Designing a minibinder against a secreted Streptomyces protein

The target is a secreted protein or lipoprotein from Streptomyces, and the sequence used here may be a single domain of it.

Target sequence: MAKSEAVATYEQYWEEMERLYADSHNNGTGLKQFAAGAALAGAKADSKAMHDKGNLITGTVAVGTPTVTKVDIDRRIPNVMISSCLDITNWKVVESGTKKALPLPKDRLTKYVVVSTVERWPEGWRVIKDEPQGTKC

The binder is an 85-residue miniprotein with three helices.

Starting design: SEEEAEERLEEAIEILEELFEERRSDLVEILSAETGEDVKGFSKERIMELFFRQFFVEDDEDLVDLAYYLERLIEDGEDFSFLKQ

In silico complex, binder last:
């Protein structure tokens, strides 16, 4: 139950991240259902910085088969850690007005390990931290 | 429901008031980790303003989430080092 609920939340979190990045008018209302704390704040800051420059990210993200690496349900706030291979191969940076694709660095990582912390908050599970590991997968 | 949401908001306000009165040093540590700035000398009102900005507090639900998040960090006694990343 806890593992499957946490994984479902993590997958929905990335769906909302796609929507957040693709729309400069998205203020994170959908993302708040699946994220909180450092994860939500960081996502909103990153998207705002990109959108203020007139840019969007479009395309889909694949989260691979997320693996639960730790379950701690004996806490006041149950906590699950998830490791996944995040695949952003299909992301493009575009100018918001023209939709023209911008060049991307040739050596950018497109598949990398992310470790995420998911907690069971009173209103539902939330991704509270998202830690890219800099490790290719 | 609206009644449940109002109750949670009232609780969140009480939590934040208590944290800002009794746990200011912990809040300074969290805020310094999130912003990279030394905020030790800042007034309570300035620290609150920075938290609201850092966590994009725009409505009542955001306020409830901030209160819950700060309470969990402080009461669980978790290592704040992950906030410095």

The site on the target has a largely nonpolar middle, where the small residues Gly37, Ala38, Ala41 and Ala45 join the bulkier Ile77, Trp121 and Pro122. The target's charged side chains here are mostly positive (Lys32, Lys44, Lys48, Arg75, Arg76 and Lys129), with Glu119 and Glu123 supplying negative charge. The starting binder meets this surface mainly through its third helix and the stretch leading into it from the second.

Every structure and every verdict on binding here comes from prediction rather than measurement. Edits are always to the binder, and each mutant is made from, and compared with, the best design so far.

1. The first mutant changes glutamate 58 to lysine and arginine 72 to methionine. Glu58, in a loop, has no steady partner, while Arg72, on the third helix, lies against the target's Ile77 and forms a salt bridge with its Glu119, close to the like charge of its Arg75. The pair is predicted to impair binding, and the binder cannot be placed reliably. Methionine has no charge to offer the target's Glu119, which may explain this, though the charge reversal at 58 could also contribute.

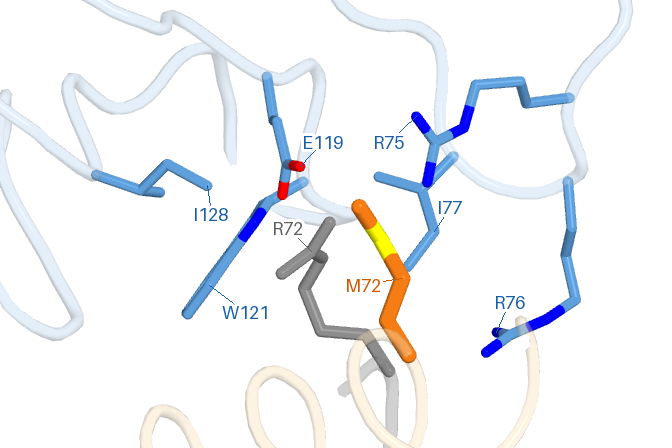
Arginine 72 to methionine, overlaid near the target's Arg75, Ile77 and Glu119, with the old side chain gray, the new one orange and target residues blue. Each close-up shows one of several predicted models, with close polar atoms joined by dashes; a bond that most other predictions lack is treated as absent in the text.

2. Aspartate 62 goes to tryptophan and leucine 83 to aspartate. Asp62, early in the third helix, forms a salt bridge with the target's Lys32, and Leu83, in the tail, only grazes the target's Ala38 and Lys129. The modelled interface deteriorates. No dependable arrangement emerges, but trading a charge partner for a bulky ring is a plausible cost.

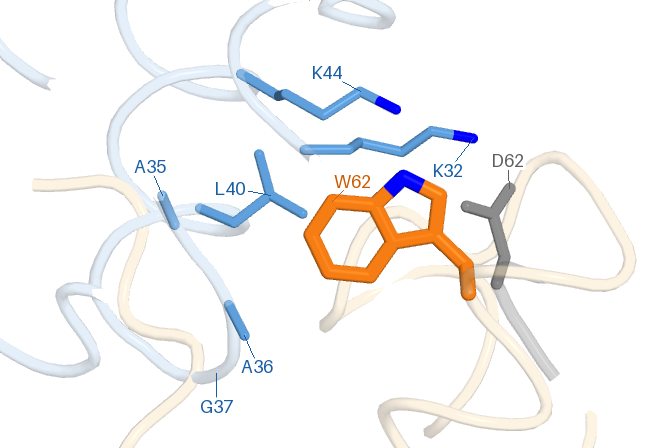
Aspartate 62 to tryptophan, overlaid near the target's Lys32, Gly37 and Leu40.

3. This mutant changes aspartate 65 to proline and arginine 72 to lysine, both on the third helix. Asp65 rests against the target's Trp121, and Arg72 reaches the target's Ile77 and Glu119. Binding is predicted to be impaired, with no clear position for the binder. Proline tends to disrupt a helix and lysine has a shorter reach than arginine, so either could be responsible.

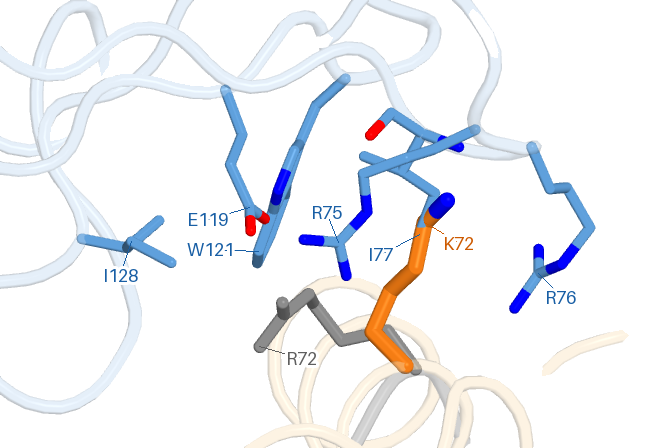
Arginine 72 to lysine, overlaid near the target's Ile77, Glu119 and Trp121.

4. Next come glutamate 34 to tryptophan and phenylalanine 56 to tyrosine. Glu34, on the first helix, just brushes the target's Ala38, while Phe56, in the loop after the second helix, lies on the target's Lys44 and Ala45. The modelled interface deteriorates, and the new contacts are uncertain. The added hydroxyl may suit that nonpolar contact poorly, or the tryptophan may be too large.

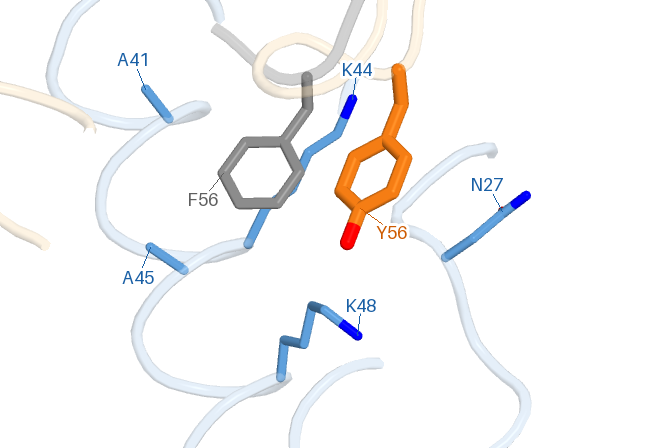
Phenylalanine 56 to tyrosine, beside the target's Ala41, Lys44 and Ala45.

5. The edits are glutamate 61 to glycine and glutamate 78 to leucine. Glu61, at the start of the third helix, has marginal contact with the target's Lys32, and Glu78, in the loop beyond that helix, has no steady partner. These edits are predicted to impair binding and leave the placement unresolved. The old contacts explain little, although losing two negative charges may matter against so positive a site.

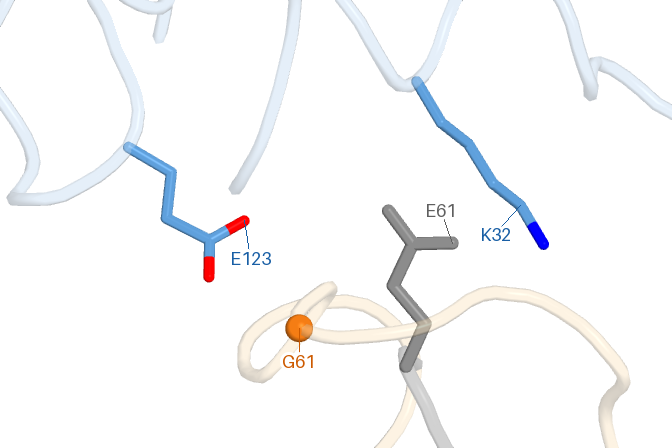
Glutamate 61 to glycine, with the target's Lys32 and Glu123.

6. Leucine 9 goes to lysine and phenylalanine 82 to serine. Leu9, on the first helix, makes no steady target contact, whereas Phe82, in the tail, leans on the target's Lys129 and forms a backbone hydrogen bond with it. The modelled interface improves greatly, and both edits are carried forward. Lys9 has no steady partner either, Ser82 merely skims the target's Ala38, and the binder's Phe55 loses its contact with the target's Gly37. The contacts do not explain the gain; perhaps removing two hydrophobic side chains changes how the binder settles.

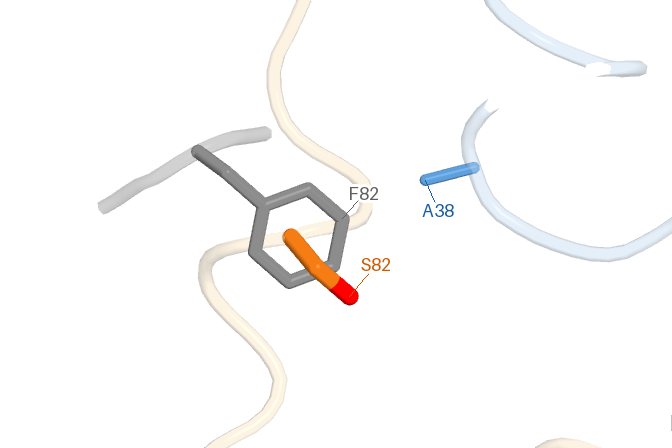
Phenylalanine 82 to serine, overlaid near the target's Ala38.

7. This mutant changes glutamate 34 to phenylalanine and arginine 53 to glutamate. In the best design so far, neither Glu34 nor Arg53, on the second helix, touches the target consistently. The pair is predicted to improve binding, and both edits are kept. Phe34 now rests on the target's Ala38, while Glu53 has no steady partner. The binder's Phe55 regains the target's Gly37, and the binder's Tyr69 gains a hydrogen bond to the backbone of the target's Ala38. A ring covering a small nonpolar residue is a likely benefit, though the more negative overall charge may help too.

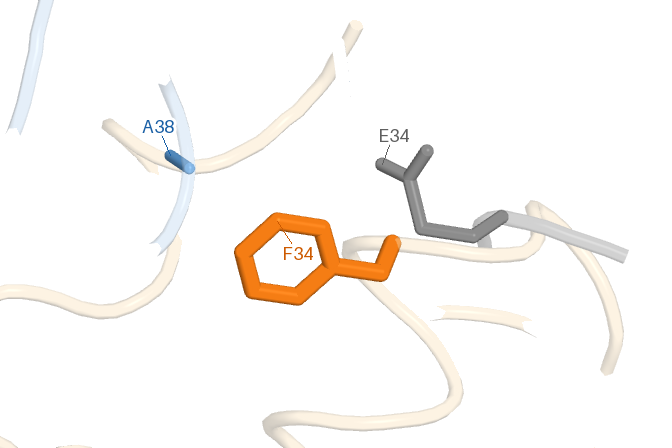
Glutamate 34 to phenylalanine, overlaid near the target's Ala38.

8. Phenylalanine 56 goes to aspartate and aspartate 65 to phenylalanine. The ring at 56 lies on the target's Lys44 and Ala45, and the acid at 65 on its Trp121. The modelled interface deteriorates sharply, with no trustworthy placement. A short, charged aspartate probably cannot replace the ring's packing, and phenylalanine may crowd position 65.

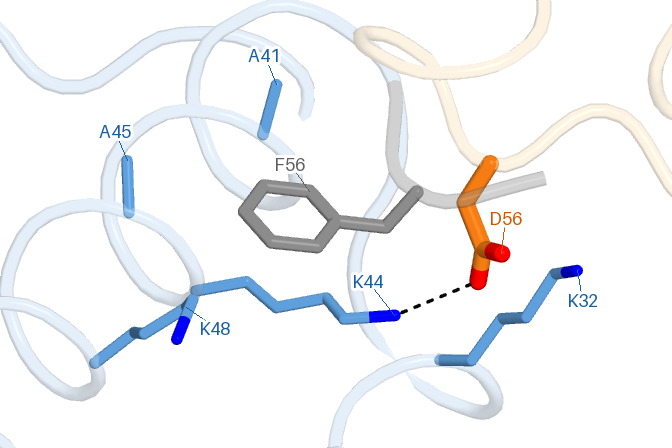
Phenylalanine 56 to aspartate, beside the target's Lys44, Ala45 and Lys48.

9. The edits are phenylalanine 55 to isoleucine and aspartate 76 to glutamine. Phe55, on the second helix, covers the target's Gly37 and Ala41. Asp76, on the third, initially paired with the target's Arg75 but now only grazes that residue and its neighbours Arg76 and Ile77. The mutant is predicted to impair binding severely, and its contacts cannot be read with confidence. A branched isoleucine may cover the target's small residues less well than a flat ring, but that edit is not tested alone.

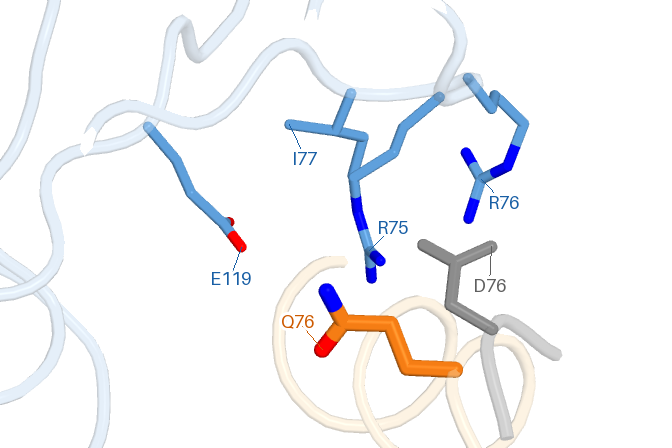
Aspartate 76 to glutamine, overlaid near the target's Arg75, Arg76 and Ile77.

10. Here phenylalanine 56 goes to arginine and glutamate 78 to aspartate. Phe56 sits on the target's Lys44 and Ala45, and Glu78 by now has a salt bridge with the target's Lys129. The modelled interface deteriorates greatly. Arg56 lies against the target's Lys44 and makes a backbone hydrogen bond with it but leaves Ala45, while Asp78 pairs with the target's Arg75 instead. The binder's Arg8 and Arg72 gain contacts with the target's Glu123 and Ile128 respectively, and the binder's Glu61 loses a salt bridge to the target's Lys32. The gains apparently do not make up for the lost contacts and a positive charge placed among lysines.

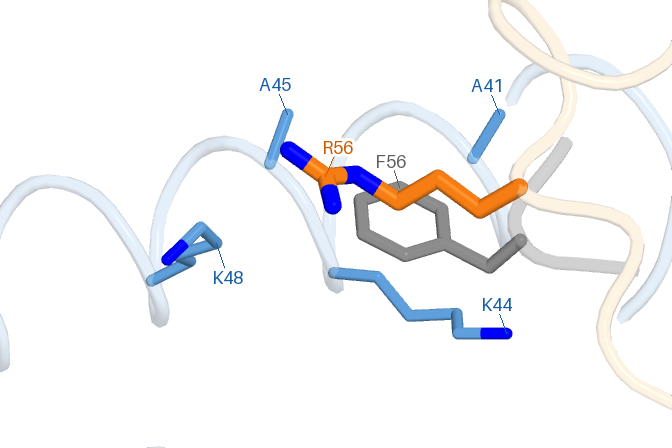
Phenylalanine 56 to arginine, beside the target's Lys44, Ala45 and Lys48.

11. This mutant changes tyrosine 68 to methionine and aspartate 76 to glutamate. Tyr68, midway along the third helix, nestles against the target's Ile77, Trp121 and Pro122, while Asp76 skims the target's loop around Arg75. Binding is predicted to be greatly impaired. Met68 keeps the target's Trp121 and Pro122 but loses its Ile77, and Glu76 forms a salt bridge with the target's Arg75. A slender, flexible chain probably fills this patch less well than a ring.

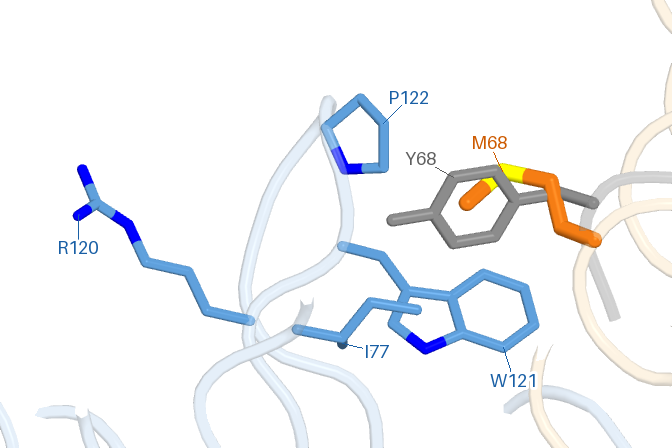
Tyrosine 68 to methionine, with the target's Ile77, Trp121 and Pro122.

12. Phenylalanine 34 goes back to glutamate, and aspartate 65 goes to asparagine. The old residues rest on the target's Ala38 and Trp121 respectively. The modelled interface deteriorates by a wide margin. Glu34 makes no steady contact, Asn65 still meets the target's Trp121, and the binder's Arg8 gains a salt bridge with the target's Glu123. This fits a useful role for the ring at 34, although the lost charge at 65 may share the blame.

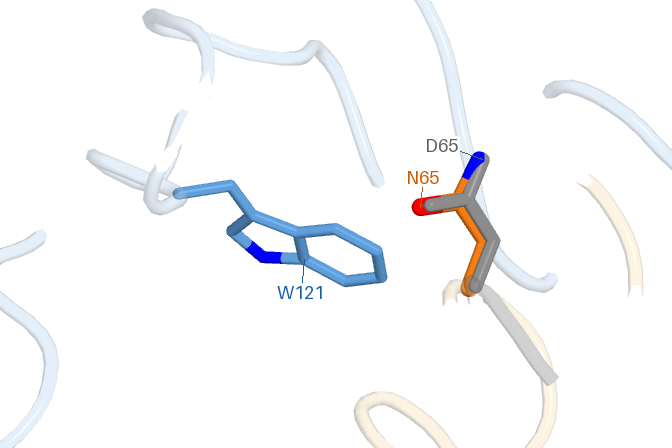
Aspartate 65 to asparagine, beside the target's Trp121.

13. The third helix takes two edits, aspartate 65 to tryptophan and glutamate 75 to tryptophan. Asp65 lies against the target's Trp121, and the binder's Glu75 now has only slight contact with the target's Arg76. Together they are predicted to impair binding heavily, and no reliable complex results. Added bulk and the loss of two acids are both plausible causes.

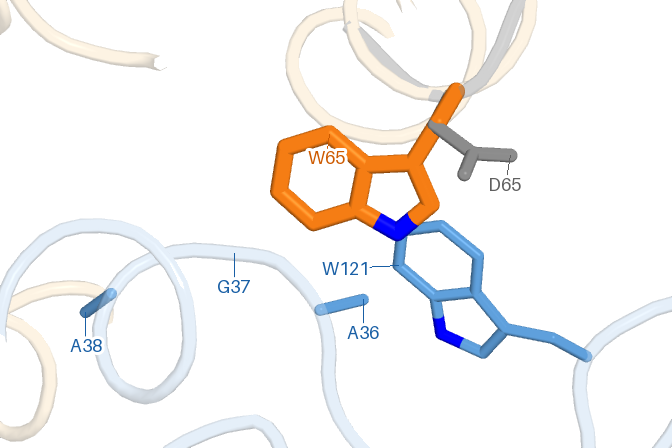
Aspartate 65 to tryptophan, overlaid near the target's Gly37, Ala38 and Trp121.

14. The edits are tyrosine 68 to phenylalanine and aspartate 76 to glutamate. Tyr68 touches the target's Ile77, Trp121 and Pro122, and Asp76 grazes the target's loop around Arg75. Predicted binding is essentially unchanged, so neither edit is kept. Phe68 holds all three contacts, and Glu76 pairs with the target's Arg75. The binder's Ser82 gains a hydrogen bond to the target's Lys129, while the binder's Glu61 loses its bridge to the target's Lys32. This mutant differs from mutant 11 only at position 68, which points to methionine as the problem there and suggests that the ring matters more than its hydroxyl.

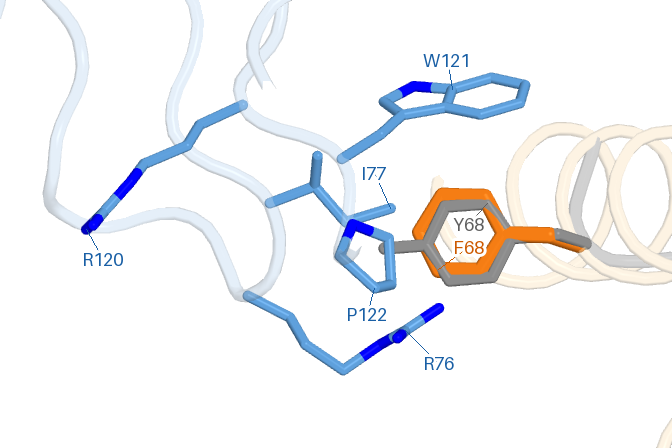
Tyrosine 68 to phenylalanine, with the target's Ile77, Trp121 and Pro122.

15. Tyrosine 69 goes to leucine and aspartate 76 to glutamine. Tyr69, on the third helix, lies across the target's Gly37 and Trp121 and hydrogen-bonds to the backbone of its Ala38, while Asp76 has only its glancing contacts. The modelled interface deteriorates steeply, leaving the binder's position in doubt. Leucine offers neither a flat face nor a hydroxyl, a likely cost, but Gln76 also appears in mutant 9 and could contribute to both outcomes.

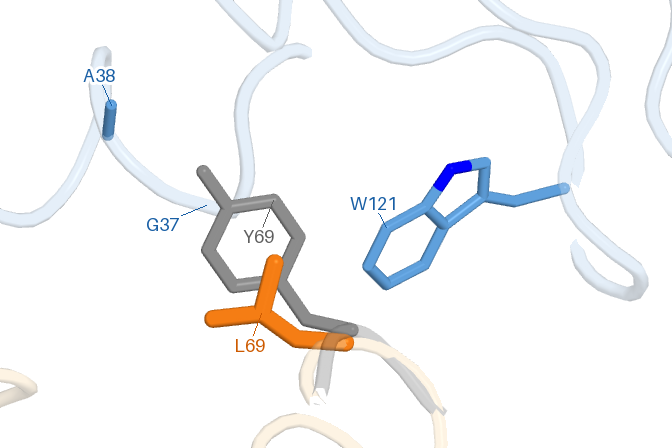
Tyrosine 69 to leucine, overlaid near the target's Gly37, Ala38 and Trp121.

16. This mutant changes arginine 72 to lysine and glutamate 75 to valine. Arg72 engages the target's Ile77 and Glu119, and Glu75 brushes the target's Arg76. The pair is predicted to impair binding greatly. The binder shifts, neither new residue holds a steady contact, and the binder's Phe56 slips off the target's Ala45. Positive charge alone seems insufficient at 72, where arginine's reach and broad tip may matter, though valine is also a poor helix former.

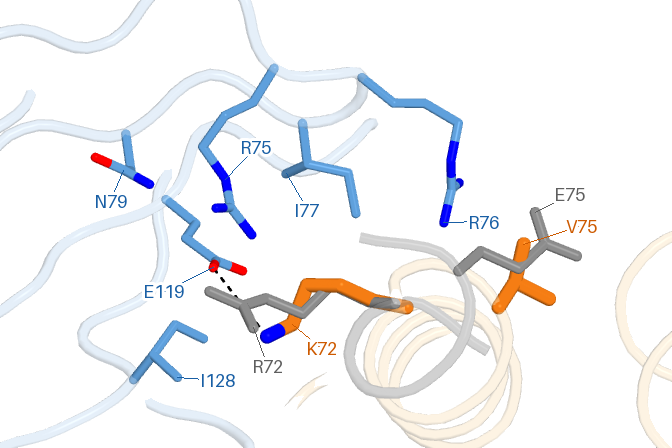
Arginine 72 to lysine and glutamate 75 to valine, with the target's Arg75, Arg76, Ile77 and Glu119.

17. Aspartate 59 goes to tyrosine and arginine 72 to leucine. Asp59, in the loop before the third helix, forms a salt bridge with the target's Lys32, and Arg72 forms one with the target's Glu119 while lying on its Ile77. The modelled interface deteriorates severely, and the new side chains cannot be located with confidence. Removing charge pairs from two separate parts of the site is the probable reason.

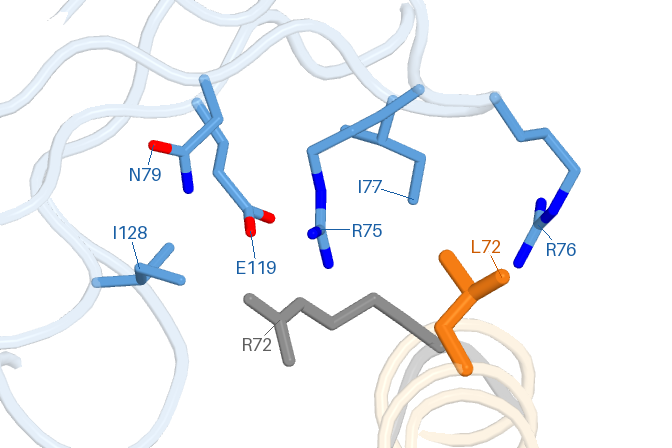
Arginine 72 to leucine, overlaid near the target's Arg75, Ile77 and Glu119.

The best design overall is mutant 7, which is predicted to bind far better than the start and has a confidently modelled interface. It carries leucine 9 to lysine, glutamate 34 to phenylalanine, arginine 53 to glutamate and phenylalanine 82 to serine.

Final design: SEEEAEERKEEAIEILEELFEERRSDLVEILSAFTGEDVKGFSKERIMELFFEQFFVEDDEDLVDLAYYLERLIEDGEDFSSLKQ

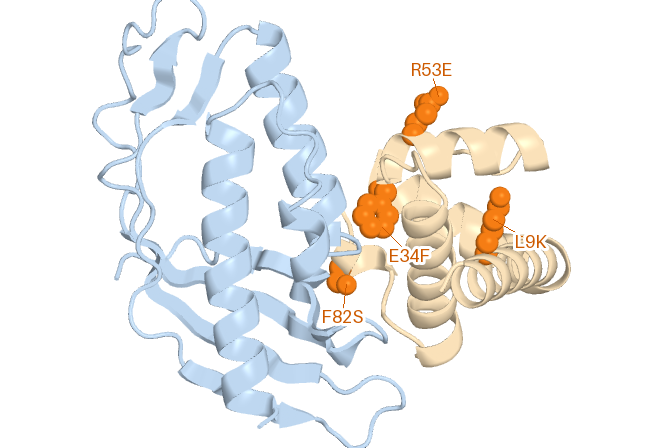
The whole final complex, with the target pale blue, the binder pale orange and the side chains that differ from the start as orange spheres.

The predictions favor a binder that lays aromatic rings over the nonpolar middle of this site. Phe34 covers the target's Ala38, Phe55 its Gly37 and Ala41, and Phe56 its Lys44 and Ala45. Position 68 accepts tyrosine or phenylalanine against the target's Ile77, Trp121 and Pro122, while Tyr69 supplies both a ring and a hydrogen bond to the target's backbone.

Around these rings, the predictions favor matched charges: Asp59, Glu61 and Asp62 facing the target's Lys32, Glu78 facing its Lys129, and Arg72 reaching its Glu119. They also favor keeping the small, acidic Asp65 beside the target's Trp121, and the polar pair Lys9 and Ser82 over their hydrophobic predecessors.

Because the edits come in pairs, most of these single-position preferences remain inferences. With that caution, the predictions argue against replacing the central rings with aliphatic or charged side chains, putting proline or a large ring at 65, exchanging Arg72 even for lysine, and removing the acids that face the target's lysines.